Designing a nanobody against a helical site on a Chitinophagaceae protein

A proline, unusual within a helix, is the most distinctive residue of this site, where it lies among hydrophobic side chains, glutamines and a few charges. The target is a polymerase nucleotidyl transferase domain-containing protein from Chitinophagaceae, or possibly one domain of it. All structures and mutation effects here are computed predictions, not measurements.

Target sequence: MTKEQIIQQLKAIKPVLAEKYGLTELALFGSYSRNEAKPESDLDLLLDFKHSSAAALFETYDLLQQTFATVSVQVVTRKAIKPLYFQAIKDELIYA

Starting nanobody (VHH): EVQLVESGGGLVQAGGSLRLSCVASGITFGNNIMAWYRQPPGNERDWVATIIGSRLFYADSVKGRFTVSRDNAKNTLYLQMNSLEPEDTATYYCWDNNNVIWGQGTLVTVSS

Folding the sequences together gives this model.
Amino acid sequence: MTKEQIIQQLKAIKPVLAEKYGLTELALFGSYSRNEAKPESDLDLLLDFKHSSAAALFETYDLLQQTFATVSVQVVTRKAIKPLYFQAIKDELIYA
Amino acid sequence: EVQLVESGGGLVQAGGSLRLSCVASGITFGNNIMAWYRQPPGNERDWVATIIGSRLFYADSVKGRFTVSRDNAKNTLYLQMNSLEPEDTATYYCWDNNNVIWGQGTLVTVSS
Repeated sequence: MTKEQIIQQLKAIKPVLAEKYGLTELALFGSYSRNEAKPESDLDLLLDFKHSSAAALFETYDLLQQTFATVSVQVVTRKAIKPLYFQAIKDELIYA
Repeated sequence: EVQLVESGGGLVQAGGSLRLSCVASGITFGNNIMAWYRQPPGNERDWVATIIGSRLFYADSVKGRFTVSRDNAKNTLYLQMNSLEPEDTATYYCWDNNNVIWGQGTLVTVSS
């Protein structure tokens, strides 16, 4: 699974997540964005929503995990990410 | 090789209907996440509708007028377009999110 394929799949699902759950940002980071992924690597995604809710987050996570059935999806929200961690990943973010 | 082939486009008067088909070759759809997109002349490709299992999702601009469906026995994704408007004029593309492939498109022209 390549970075380019992941971004295509994210771009295709983003309108559904935006329409149903208010998703405003969807970005890839971590080992897949750096072309360093191994078979056991997580798929790391940064999310932001128009209106935060636990339901929107869980439903979005569930749909993303169904989209990428062969890897573990890990999500973090823009609102919950620690500032120092965001500084560490900001230059490797690839927005869908 | 997996390919998606759209058909059913054409010229139709405003208020009319068309049914688009997208046939897969090389594989079966199964439970793949499938979508329709459209590209109006001189514009970017816009999302129209998505089918995930039994769940259907639509862009606001087409809700109540368009219906996405699939027939796994025929390996075909459908888009039923009713109450067509000139703003629906575009090339319509089928997308398979699991195989990461586009169809080549079918042109729909809605005249006033």

Numbering runs sequentially along each chain, without an antibody scheme. At the start, the binder's framework W47 rests on that proline, target P15, while CDR2 covers target V16, K20 and L63. CDR1 touches target I13 and T67, and CDR3 meets target Q5, Q8, Q9 and A12. Every mutation is in the binder, and each variant is made from and compared with the parent sequence, the best design so far.

Q: Could you say whether N98E is predicted to favour binding?

A: It is neutral, and the parent stays. This CDR3 position only grazes target Q9 as either asparagine or glutamate, so the added charge probably has little to act on.

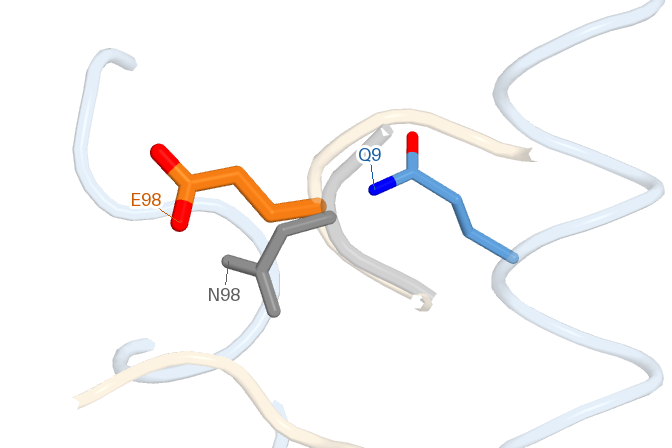
N98E beside target Q9, with the old side chain gray, the new one orange and target residues blue. In every panel, a dashed line is a polar contact in that particular model; the text counts only contacts that most of the models share.

Q: Which way does predicted affinity move with S54G?

A: Upward, and S54G is carried forward. Neither residue at this CDR2 position holds a steady contact, but the pose shifts. Binder Y37 and T50 gain hydrogen bonds to the backbone of target Q8 and A12, respectively, and binder F57 trades target K20 for P15. Binder T50 loses its packing against target V16, as does binder I52 against target L63. Glycine's flexibility may let the loop settle differently.

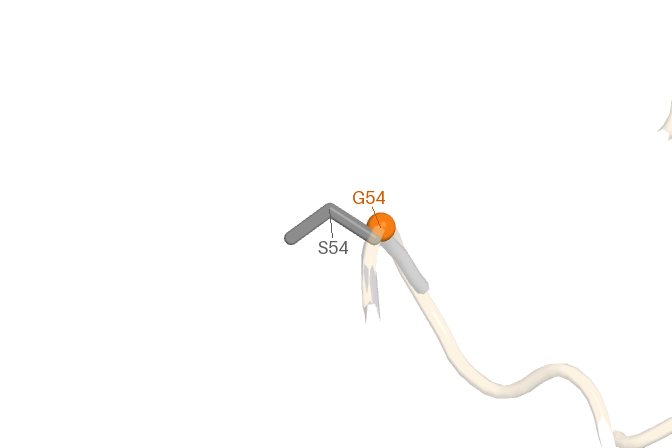
S54G, with the old binder laid onto the new pose and no target residue close enough to draw.

Q: Does T50E+N97L leave modelled binding better or worse?

A: Far worse, with no reliable pose. In the parent, CDR2's T50 hydrogen-bonds to the backbone of target A12, while CDR3's N97 packs against target Q9 and makes backbone hydrogen bonds with it. Glutamate adds length and charge, and leucine lacks a polar side chain. Either could be responsible.

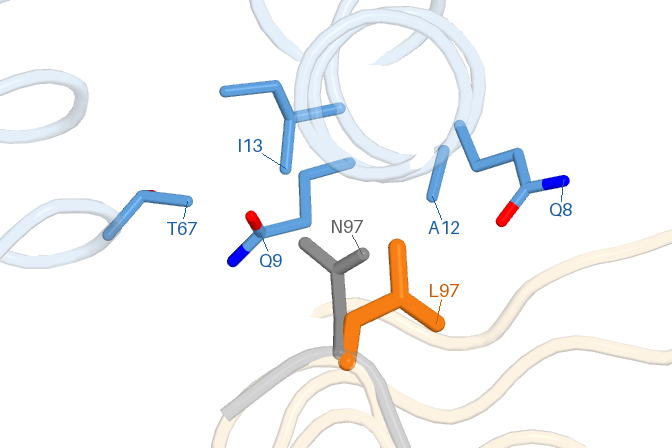
N97L laid onto the earlier pose near target Q8, Q9 and A12.

Q: Should I expect W95N+N97Q to boost binding?

A: No, expect a steep decline, and the complex can no longer be placed confidently. The variant removes the broad CDR3 ring lying against target Q8 and lengthens the amide that meets target Q9. Both plausibly spoil a close fit, though their effects cannot be separated.

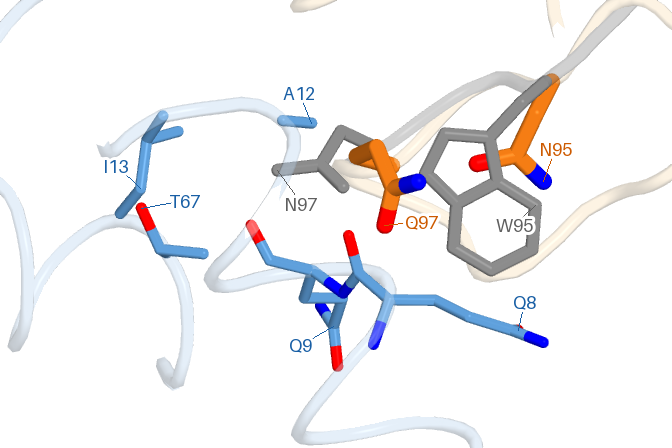
W95N+N97Q laid onto the earlier pose near target Q8, Q9 and A12.

Q: Is I52M a favourable change for predicted binding?

A: No, it is unfavourable. Methionine keeps this CDR2 position against target V16 and also reaches L63, so the contacts alone do not explain the loss. A long, flexible chain may suit the spot less well than a branched one.

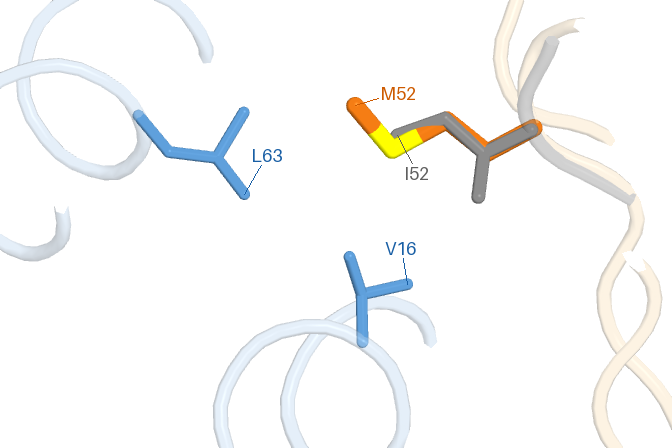
I52M beside target V16 and L63.

Q: Where does computed affinity go with R55P?

A: It stays put, and so does the parent. Arginine in CDR2 sits near the like charge of target K20, whereas proline makes no lasting contact. Binder T50 regains target V16, binder F57 swaps target P15 for K20, and binder Y37 moves its hydrogen bond from the backbone of target Q8 to the side chain. Removing the repulsion is apparently not enough, at least with proline.

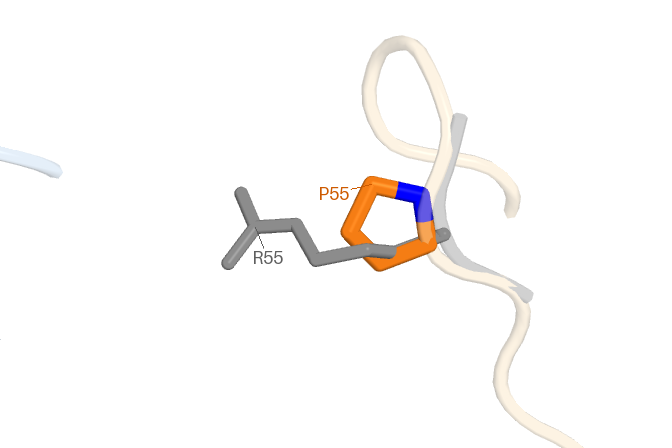
R55P, with the old binder laid onto the new pose and no target residue close enough to draw.

Q: Tell me whether V100Y is predicted to bind better or worse than the parent.

A: Much worse, and no dependable pose emerges. The CDR3 valine nestles against target Q5 and Q9, where a tyrosine ring is probably too large.

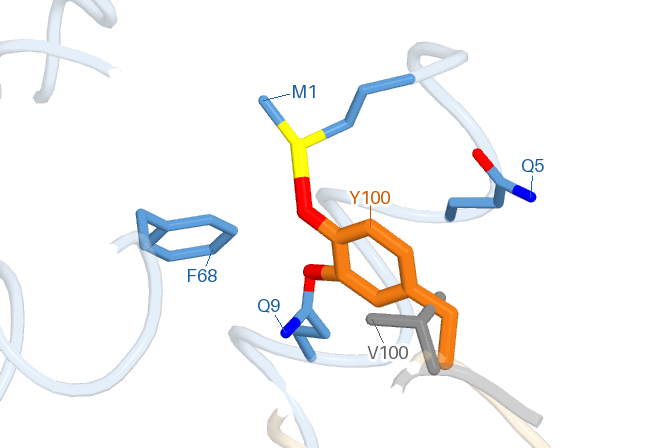
V100Y beside target M1, Q5, Q9 and F68.

Q: Is a boost in binding likely from F57V+N97L?

A: No, a large drop is predicted, with the pose left uncertain. CDR2's F57 covers target P15, V16 and E19 in the parent, and valine offers less surface. Leucine again removes the amide facing target Q9. Its recurrence makes N97L a suspect, but neither mutation is isolated.

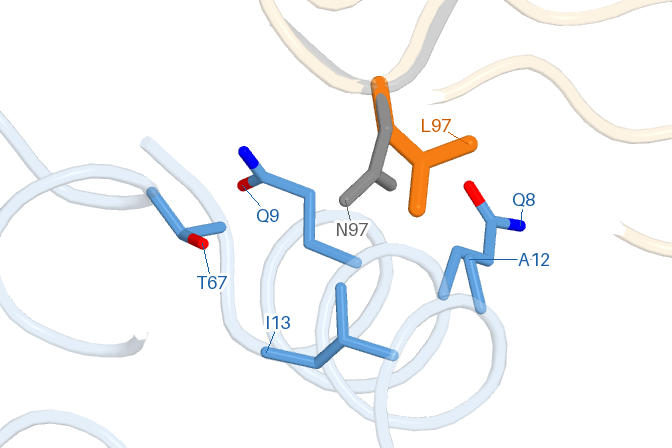
N97L laid onto the earlier pose near target Q8, Q9 and A12.

Q: Would you call I52Y+R55K+N97E favourable for modelled binding?

A: No, it is unfavourable and yields no trustworthy pose. It puts a large ring where isoleucine meets target V16, keeps a positive charge near target K20, and turns the amide at target Q9 into an acid. The loss cannot be assigned to any one of these.

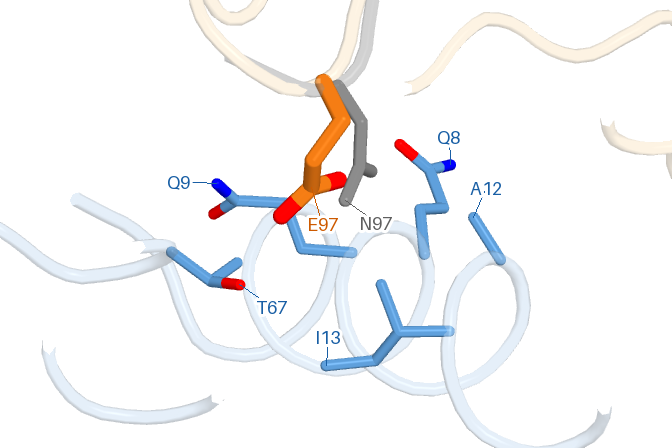
N97E laid onto the earlier pose near target Q8, Q9 and A12.

Q: In which direction does T50D send predicted affinity?

A: Sharply downward, with no convincing pose. Threonine's hydroxyl can donate a hydrogen bond to the backbone of target A12. Charged aspartate cannot, and it would probably lose water against the helix with little in return.

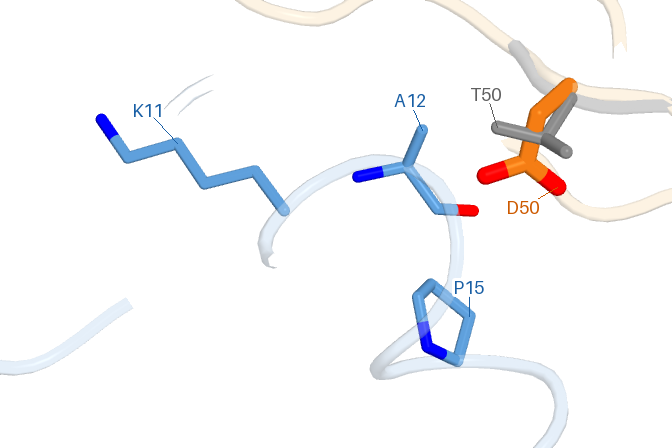
T50D laid onto the earlier pose near target K11, A12 and P15.

Q: Is modelled binding better or worse with R55D?

A: Better, and this variant becomes the parent. Repulsion from target K20 gives way to a salt bridge. Binder T50 picks up target V16, binder F57 exchanges target P15 for K20, and binder Y37 loses its bond to the backbone of target Q8. R55P brings similar rearrangements without a gain, so the salt bridge is a reasonable explanation.

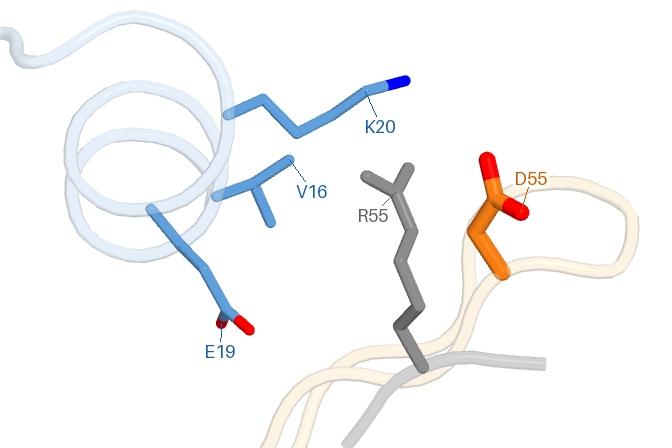
R55D beside target V16, E19 and K20.

Q: Should I expect stronger binding from D55S+F57V?

A: Yes, a large boost is predicted, and both mutations are kept. Serine gives up the salt bridge and merely brushes target K20. Valine retains target V16 and E19 while trading K20 for P15. A compact side chain may sit more snugly by the proline, although the credit belongs to the pair. Their success also strengthens the suspicion of N97L in the earlier F57V variant.

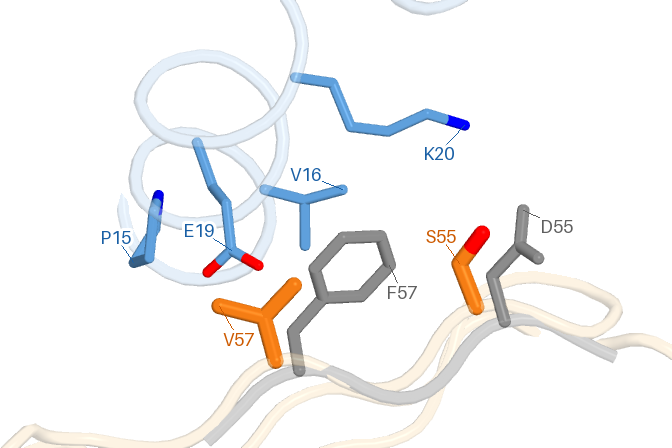
D55S+F57V beside target P15, V16, E19 and K20.

Q: Could you tell me whether V57P favours predicted binding?

A: No, it is strongly unfavourable. Proline still touches target P15 and V16 but loses E19, and binder T50 slips off target V16. Although similar to valine in size, proline constrains the backbone and lacks an amide hydrogen, which may distort this stretch of CDR2.

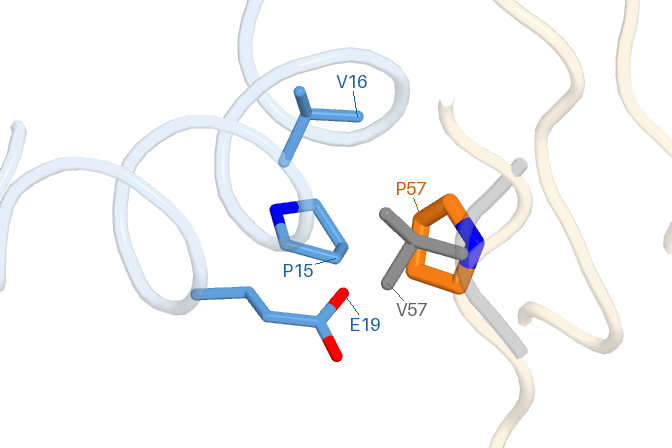
V57P beside target P15, V16 and E19.

Q: Which way does computed affinity shift with S55E?

A: Nowhere to speak of, so serine stays. Glutamate leans against target K20 more fully than serine does, but forms no salt bridge. An opposite charge nearby seems insufficient by itself.

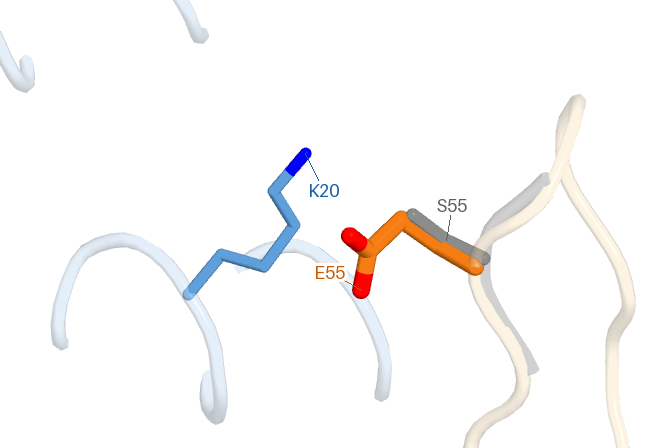
S55E beside target K20.

Q: Does I33N+I52V+S55Q leave predicted binding better or worse?

A: Better, and all three pass into the parent. In CDR1, asparagine replaces packing against target I13 with glancing contacts to I13, L63 and T67. Valine at 52 keeps target V16 and L63 but releases I13, and glutamine at 55 rests against target K20. Less bulk near target I13 may ease the fit, but this variant cannot apportion the gain.

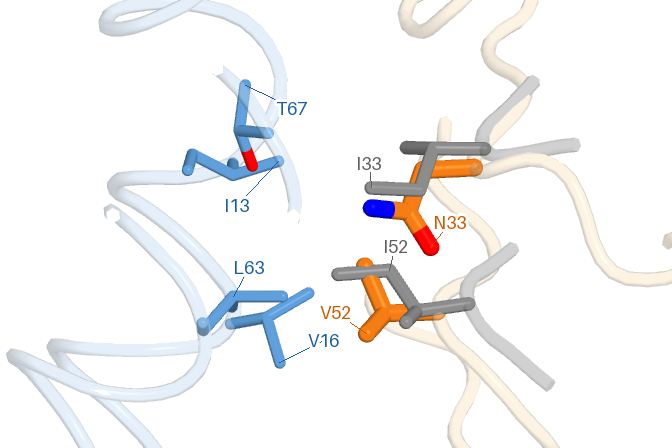
I33N+I52V beside target I13, V16, L63 and T67.

Q: Can I expect Q55W+V57L+V100L to improve binding?

A: No, expect a heavy decline, with no well-defined pose. All three side chains grow: 55 beside target K20, 57 over target P15, V16 and E19, and 100 against target Q5 and Q9. Crowding is plausible at any of them.

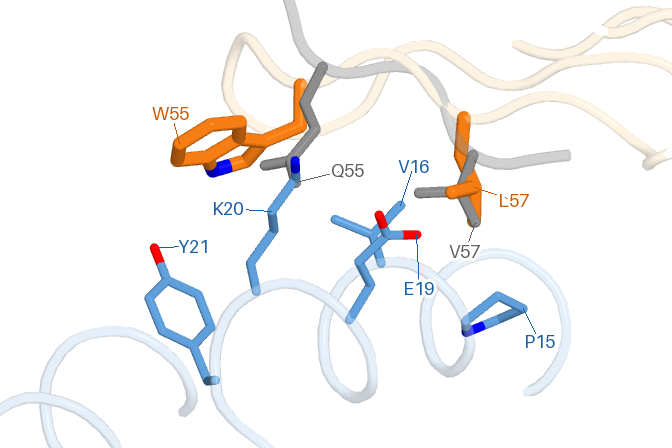
Q55W+V57L beside target P15, V16, E19, K20 and Y21.

Q: Is T50N+V52M favourable for computed binding?

A: No, it is very unfavourable. Asparagine keeps threonine's contacts with target A12 and V16, while methionine holds V16 but leaves L63 for A12 and I13. Binder Q55 gains a hydrogen bond to target K20, and binder Y37 loses its bond to target Q8. The larger residues may nudge the binder out of place, with neither individually to blame on this evidence.

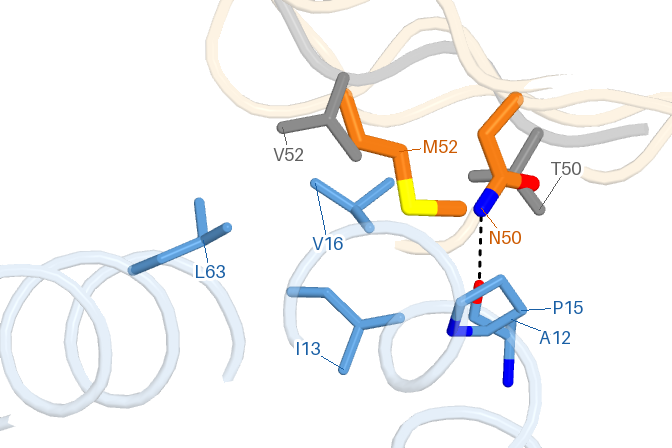
T50N+V52M beside target A12, I13, P15, V16 and L63.

Q: What direction does predicted affinity take with V57Y?

A: Steeply downward. Tyrosine keeps target V16 and E19 but loses P15. Binder V52 and Q55 come away from target L63 and K20, respectively, while binder Y37 and N97 gain packing against target Q8 and A12. The ring seems to tilt CDR2 off its seat.

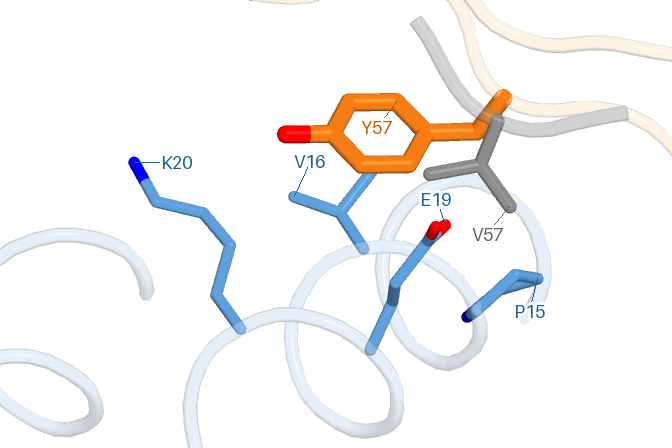
V57Y beside target P15, V16, E19 and K20.

Q: Tell me whether V52I is modelled to bind better or worse than the parent.

A: Worse, so valine stays. Isoleucine keeps target V16 and L63 and adds I13, but the extra contact apparently brings no benefit. This single reversal suggests that the smaller valine contributes to the earlier gain from I33N+I52V+S55Q.

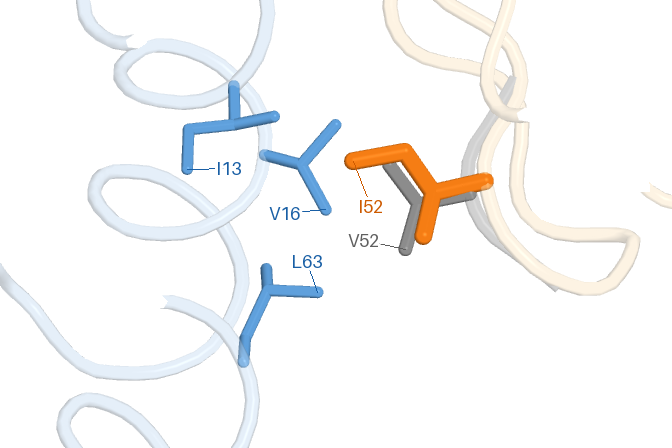
V52I beside target I13, V16 and L63.

The best design overall carries I33N+I52V+S54G+R55Q+F57V relative to the start. It is predicted to bind far better, and its interface is modelled with confidence.

Final sequence: EVQLVESGGGLVQAGGSLRLSCVASGITFGNNNMAWYRQPPGNERDWVATIVGGQLVYADSVKGRFTVSRDNAKNTLYLQMNSLEPEDTATYYCWDNNNVIWGQGTLVTVSS

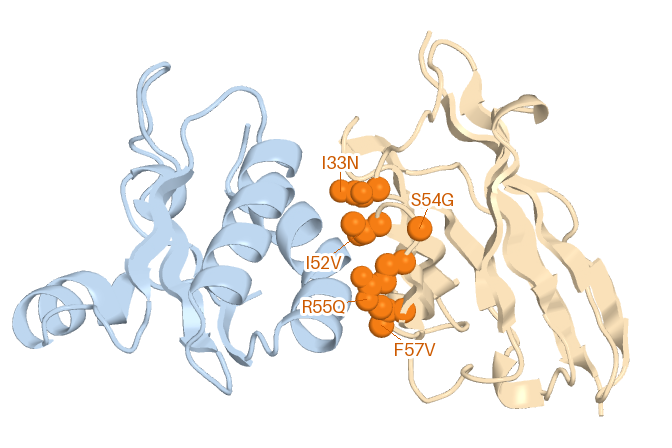
The whole final complex, with the target pale blue, the binder pale orange and side chains that differ from the start as orange spheres.

The predictions favour compact CDR2 side chains against this target's hydrophobic patch: valine at binder 52 for target V16 and L63, and valine at 57 for target P15, V16 and E19, with framework W47 also covering P15. Position 50 suits threonine, which both bonds to the backbone of target A12 and packs against V16. Glycine is favoured at 54, even without a contact. Position 55, beside target K20, accommodates several polar residues and ends as glutamine.

At the target's glutamines, the predictions favour keeping the original binder residues. Y37 hydrogen-bonds to target Q8, W95 and framework W102 pack against it, N97 bonds to target Q9, and V100 fits against target Q5 and Q9. Every variant altering W95 or N97 fares worse, though always alongside another mutation.

The changes to avoid, by these predictions, are an acid at binder 50, anything larger than valine at 52, proline or tyrosine at 57, and a bulky ring at 100. A close fit appears to matter more here than additional contact.